The starting design is an 83-residue helical minibinder that sits against a loop-rich surface of a bacterial copper amine oxidase.

Target sequence: MTVHRHPSCGCCGGWVQHMRQAGFPVNVVNVDDVMTPKRRLGVPDTQASCHTTEVAGYVVEGHVPAGDIQRLLRERPAARGLVLPGMPLGSPGMEVADGRRQAYTVQLLGHDGRLSTFQHHPASAGKRSPAR

Starting binder sequence: QDYTFEEVMRMEPNSPERIFLGFIQSFSPEFLRRRIRRARREGPRARLGAGAIFQQLEQIREEYGDRQYEIAYRMLERRAFEQ

Predicted starting complex, target first:
């Protein structure tokens, strides 16, 4: 997979490590303006995150868990890819020491720009850190 | 609270203010000005219509409180308008 990011964004490194631990080969490309790859790949401005990934003809926007990407690649839906806007607390690369997580939803981005639910990740009050 | 960028960058790496500063530095000041102006025009729907930047600010408010939100919002304004 190819990950586009700005060098000042520290949380992207943790996400890249999460992808590598899940067995994805990762090539990181530094960009000056993260909107350039997003516009090329069809990510709406409203769904922007700190990094944008290309994998197997899909776009993956933001801190999407490896399990969702693995499911995407198994199911191969007719879509642009997956989007998770911003940097949800406790998502991969956004972990905190007590392990707490906000609820967040990974959405499928259709070729027409419409969004549908791909995977809901519920909130957690914490108790453990994610594996490295 | 009126923190400088340097003071925010010296906070713990996982602090919400520091993470948010790194995030908004990924975008041009002009893009950020457009998102802020759009948010101010749209009123109650601003955080949804203004996109991920304002969703992230609301996350900071909800999870950490108004103080962290104000610091983060001030960093956004400084990046957008104080070049």
């Amino acid at each position: 997979m190819t990950v586009h990011r700005h060098p000042s964004c520290g949380c992207c490194g943790g996400w890249v490590q999460h992808m590598r631990q899940a067995g994805f080969p990762v090539n990181v490309v530094n960009v000056d303006d993260v909107m350039t790859p997003k516009r090329r790949l069809g990510v709406p401005d409203t769904q922007a995150s700190c990094h944008t990934t290309e994998v197997a003809g899909y776009v993956v926007e933001g801190h999407v868990p490896a399990g969702d990407i693995q499911r995407l690649l198994r199911e191969r839906p007719a879509a642009r890819g997956l989007v998770l806007p911003g940097m949800p607390l406790g998502s991969p690369g956004m972990e905190v020491a007590d392990g707490r997580r906000q609820a967040y939803t990974v959405q499928l981005l259709g070729h027409d720009g419409r969004l549908s639910t791909f995977q809901h990740h519920p909130a957690s009050a914490g108790k453990r850190s994610p594996a490295r | 609270q009126d923190y400088t960028f340097e003071e925010v960058m010296r906070m713990e790496p996982n602090s919400p203010e520091r993470i948010f500063l790194g995030f908004i530095q990924s975008f041009s000041p002009e893009f950020l000005r457009r998102r802020i102006r759009r948010a101010r025009r749209e009123g109650p729907r601003a955080r949804l219509g203004a996109g991920a930047i304002f969703q992230q600010l609301e996350q900071i408010r909800e999870e950490y409180g108004d103080r962290q939100y104000e610091i983060a919002y001030r960093m956004l304004e400084r990046r957008a308008f104080e070049q």

The binder's F23 rests on target S49, C50 and M87, with I19 nearby. Binder S26, F27 and F31 together cover target V34, M35, D45 and A48. From the binder's fifth helix, Q56 and Q59 hydrogen-bond to the backbone of target M87 and L89, respectively. All structures and binding changes described here are computed, not measured in the laboratory.

Each variant makes replacements in the best binder so far, the incumbent. If E63R is tested, it should come out behind the starting design. Either side chain touches target L89, but arginine brings a positive charge close to target R100, so repulsion is the likely cause.

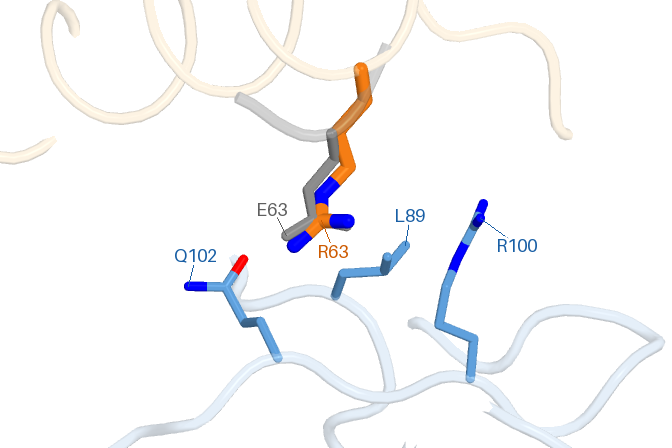
E63R is shown with target L89, R100 and Q102, with the old side chain gray, the new one orange and target residues blue. Each close-up shows one of several predicted models, with close polar atoms joined by dashes; only those that persist from model to model count as bonds in the text.

Once F27Y is made, the predicted interaction is undermined. The phenylalanine, in a binder loop, lies against target V34, M35 and A48. A hydroxyl may suit this nonpolar patch poorly, although the variant cannot be placed reliably enough to tell.

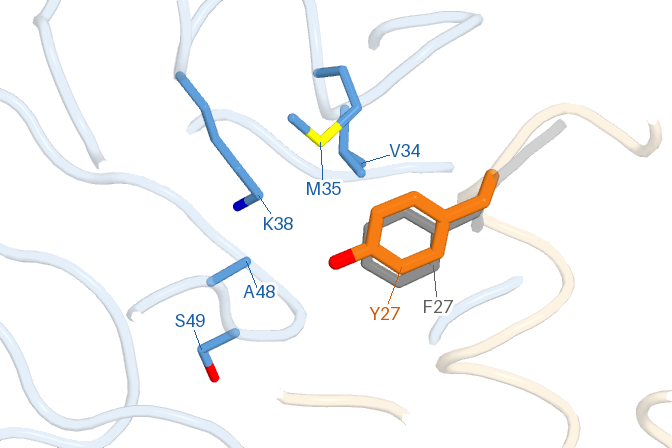
F27Y is shown with target V34, M35, K38, A48 and S49.

According to the prediction, F23Q decreases binding. The second helix gives up the ring that covers target S49, C50 and M87, and no dependable binding arrangement emerges. A flexible, polar amide is probably a poor substitute for that broad hydrophobic face.

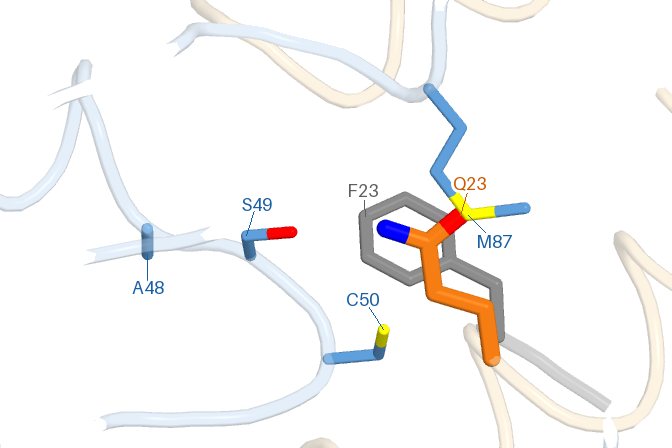
F23Q is shown with target A48, S49, C50 and M87.

Relative to the incumbent, F31R makes the modelled interaction much weaker. F31, in the third helix, leans on target M35 and D45, whereas with arginine the binder's placement becomes uncertain. Any attraction to the aspartate apparently fails to repay the loss of the ring.

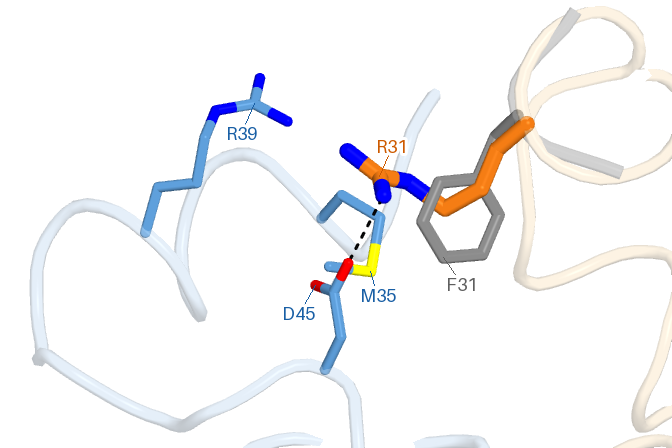
F31R is shown with target M35, R39 and D45.

The I19F variant should trail the incumbent if tested. Isoleucine, in the second helix, touches target M87 and M94; phenylalanine keeps the latter but trades M87 for target C11. That exchange may be unfavorable, even though binder Y64 gains a hydrogen bond to target R100.

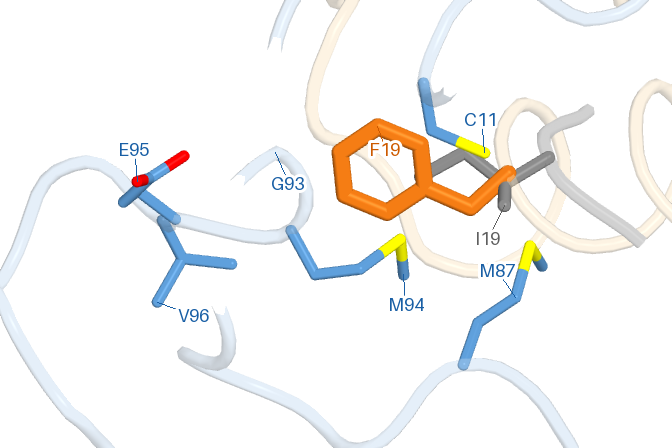
I19F is shown with target residues including C11, M87 and M94.

Once Q25M, F31Y and A50L are made together, the predicted interaction is strengthened, and all three are carried forward. Position 25 only grazes target H6 and S8 before and after, while position 50 has no lasting contact. Y31 stays against target M35 but loses the contact with target D45, and binder F27 leaves target A48. These contacts do not explain the gain, and no single replacement can take the credit.

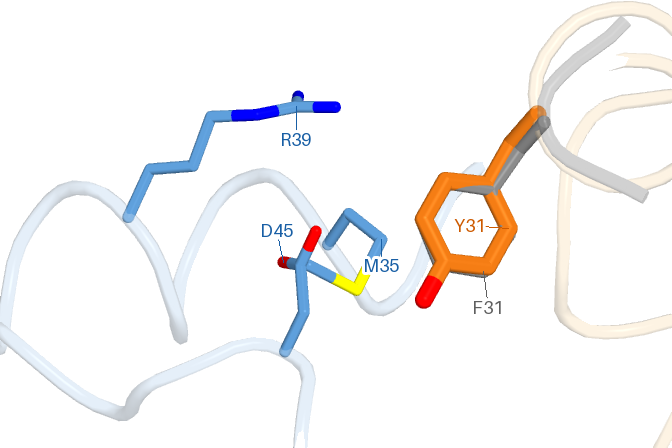
F31Y is shown with target M35, R39 and D45.

Q59Y is computed to increase binding and joins the incumbent. The glutamine at this stage hydrogen-bonds to target Q102 and the backbone of target M87. Tyrosine instead lies against target P88 and Q102, with a backbone hydrogen bond to the latter. Aromatic rings often sit well on proline, which may account for the improvement. Elsewhere, binder Y31 gains a hydrogen bond to target D45.

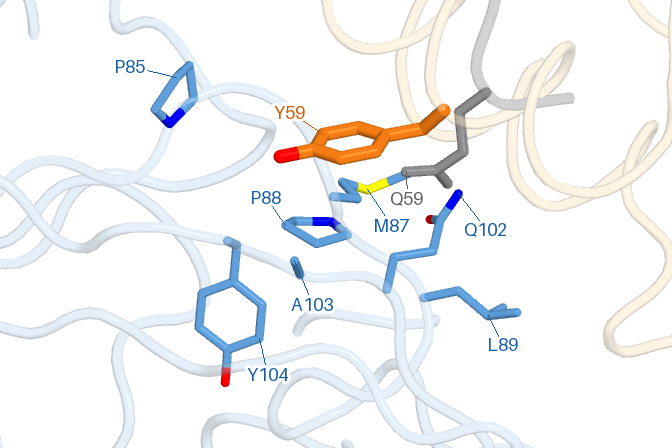
Q59Y is shown with target residues including M87, P88 and Q102.

Compared with this new incumbent, E70R makes the predicted interaction weaker. Neither side chain, in the sixth helix, keeps contact with the target. Binder Y31 and A52 both lose hydrogen bonds to target D45, suggesting an indirect effect whose route is unclear.

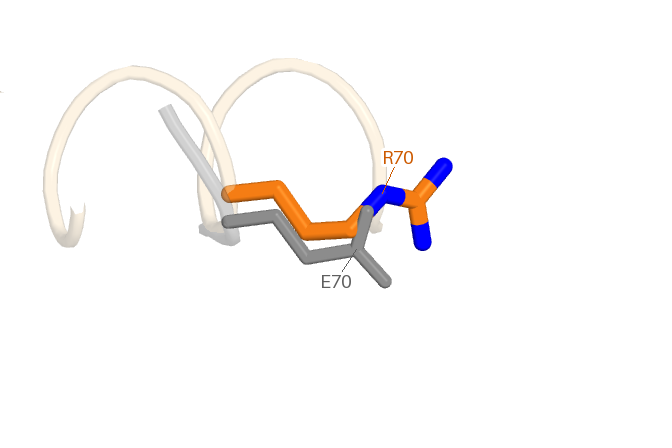
E70R is shown with no target residue near enough to draw.

If Y31Q is tested, it is expected to fall far behind the incumbent. Glutamine finds a hydrogen bond to target D33 but surrenders the tyrosine's contacts with target M35 and D45. Together with F31R, this suggests that the position needs an aromatic ring more than a polar group.

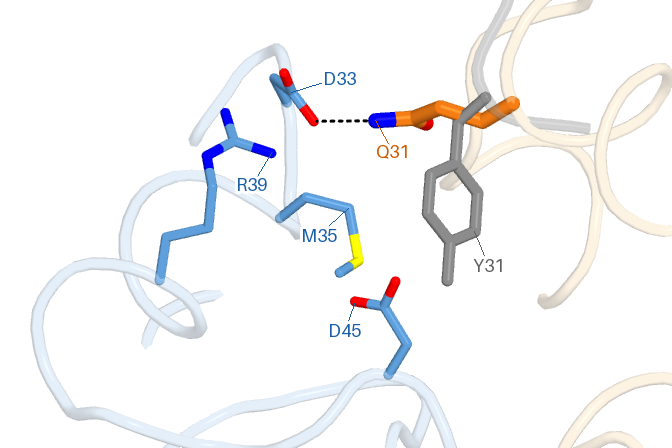
Y31Q is shown with target D33, M35, R39 and D45.

With A52G in place, the modelled interaction is strengthened, and the replacement is kept. Alanine in this binder loop touches target A48 and forms a backbone-to-backbone hydrogen bond with target D45. Glycine bonds to the backbone of target T46 instead. Lacking a side chain, it can adopt conformations that alanine disfavors, which may let the loop settle more comfortably.

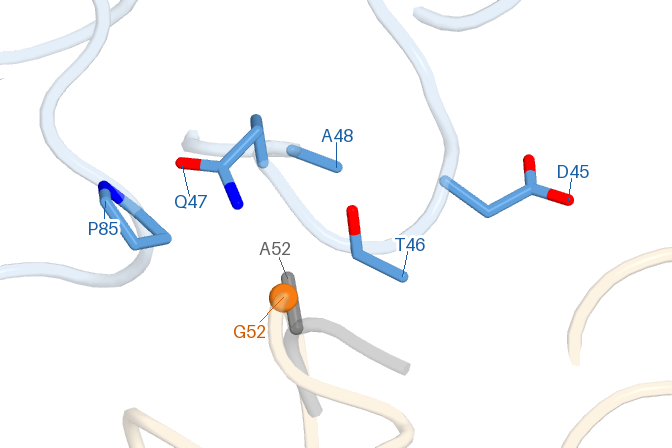
A52G is shown with target residues including D45, T46 and A48.

By computation, combining F23Y, I53A and E62K greatly decreases binding. Y23 keeps the phenylalanine's partners, adds target G86 and hydrogen-bonds to the backbone of target A48. Position 53 loses a glancing contact with that alanine, and position 62 remains at the fringe of target Q102. Meanwhile, binder Y31 and R35 lose contacts with target D45. These losses may outweigh the new bond, but the responsible replacement cannot be singled out.

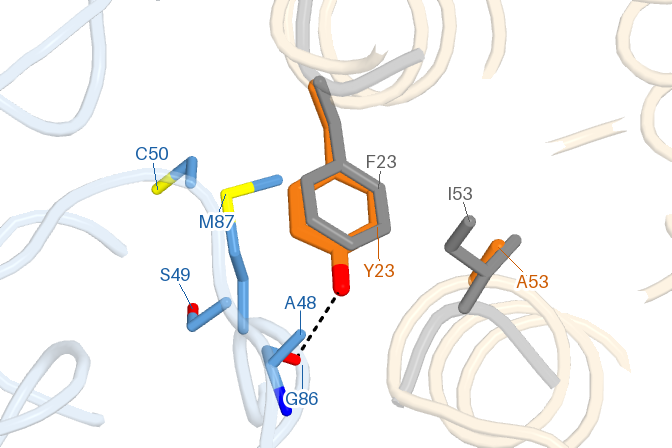
F23Y and I53A are shown with target A48, S49, C50, G86 and M87.

Relative to the incumbent, Q56N makes the expected interaction weaker. The shorter amide still bonds to the backbone of target M87 and also touches target G86, but binder G52 loses its bond to target T46. Reaching the same partner with one less methylene may pull the neighboring binder loop out of position.

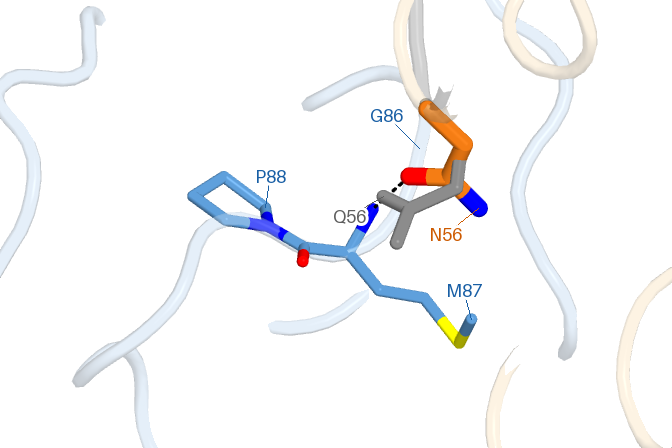
Q56N is shown with target G86, M87 and P88.

A variant carrying F23W, R35N and Y64H is predicted to come out behind the incumbent. Tryptophan extends the ring's contacts to target A48 and G86 and hydrogen-bonds to the backbone of target S49. However, N35 gives up the arginine's salt bridge to target D45, and H64 loses faint contacts with target L89 and R100. The missing salt bridge is a plausible cause, though it is not isolated here.

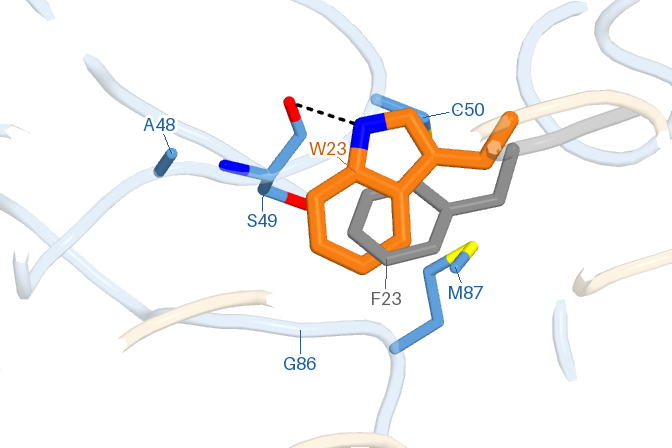
F23W is shown with target A48, S49, C50, G86 and M87.

Once F5I, R18M and F27Y are made, the computed interaction is undermined. Position 5 lets go of target P7, and position 18 loses its hydrogen bond to the backbone of target S8. Y27 retains target V34, M35 and K38 but exchanges target A48 for a bond to the backbone of target S49. Since F27Y is also unfavorable alone in the starting design, the cost of the other two remains uncertain.

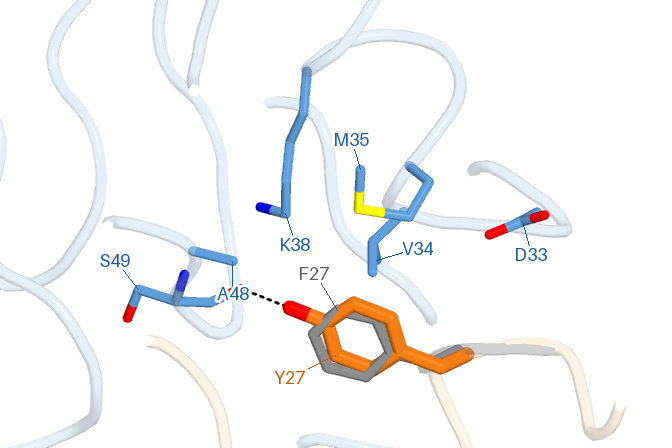
F27Y is shown with target D33, V34, M35, K38, A48 and S49.

According to the prediction, Y64R decreases binding. The tyrosine only brushes target L89 and R100, and arginine makes no persistent contact. Neighboring binder E63 stops resting against target R100, so the added positive charge may disturb that pairing.

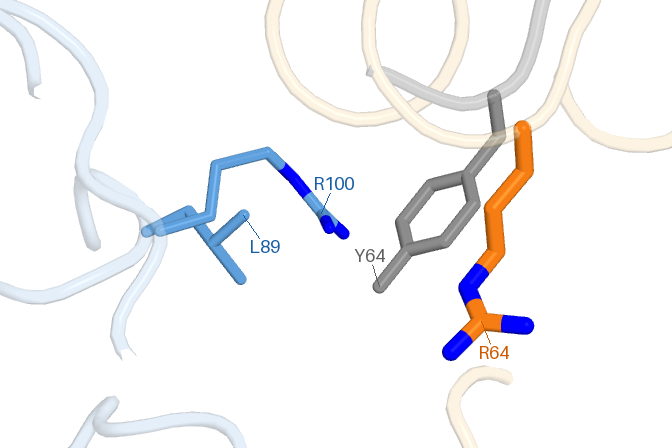
Y64R is shown with target L89 and R100.

Against the incumbent, S26Y, E62S and E63D together make the modelled interaction far weaker. Y26 reaches target C9 and C50 but abandons target V34, with which the serine shares a backbone hydrogen bond. S62 loses a marginal contact with target Q102. The shorter D63 turns to that glutamine, leaving target L89 and the salt bridge with target R100. Both bulk at 26 and lost reach at 63 could contribute.

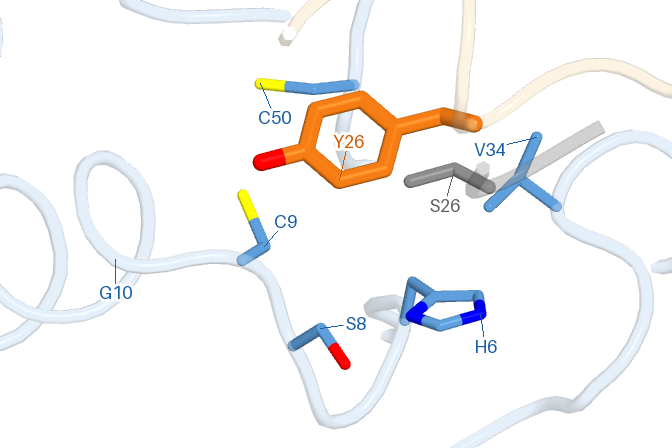
S26Y is shown with target residues including H6, C9, V34 and C50.

If Y59Q is tested, it is expected to finish far behind the incumbent. The restored glutamine hydrogen-bonds to the backbone of target M87 and L89 and still touches target P88 and Q102. Yet binder Y31, R35 and G52 lose contacts with target D45 or T46. The tyrosine may therefore help to seat the whole binder.

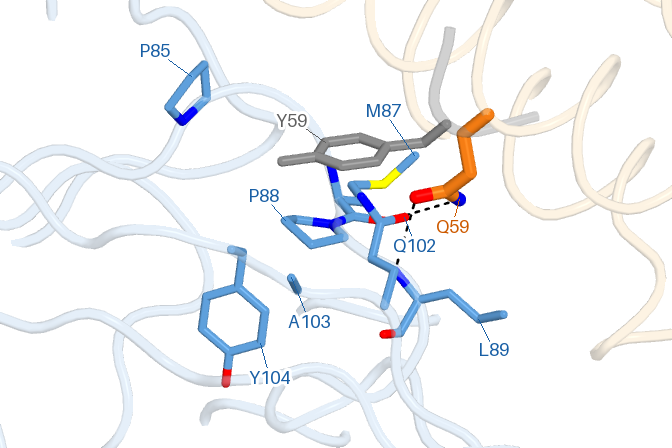
Y59Q is shown with target residues including M87, P88, L89 and Q102.

The best design overall carries Q25M, F31Y, A50L, A52G and Q59Y. It is predicted to bind far better than the starting design, and its interface is modelled with confidence.

Final binder sequence: QDYTFEEVMRMEPNSPERIFLGFIMSFSPEYLRRRIRRARREGPRARLGLGGIFQQLEYIREEYGDRQYEIAYRMLERRAFEQ

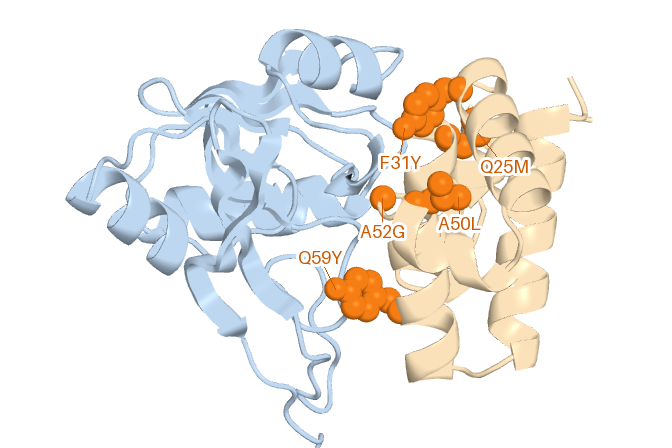
The final complex is shown with the target pale blue, the binder pale orange and side chains that differ from the start as orange spheres.

For this target, the predictions favor a hydrophobic, largely aromatic center: isoleucine at binder position 19 against target M94, phenylalanine at 23 over target S49, C50 and M87, and phenylalanine at 27 on target V34 and M35. They also favor a ring at 31 beside target M35 and D45, and tyrosine at 59 against target P88 and Q102.

Around that center, they prefer glycine at binder position 52 and glutamine at 56, both bonding to the target backbone, and glutamate at 63 facing target R100. A small residue at 26 and arginine at 35 also seem worth keeping, although that evidence comes from combined replacements. The predictions argue against replacing the rings at 23, 31 or 59 with flexible polar side chains, and against arginine at 63, 64 or 70. A new hydrogen bond is not enough to recommend a replacement, especially when existing contacts with target D45 and T46 are lost along the way.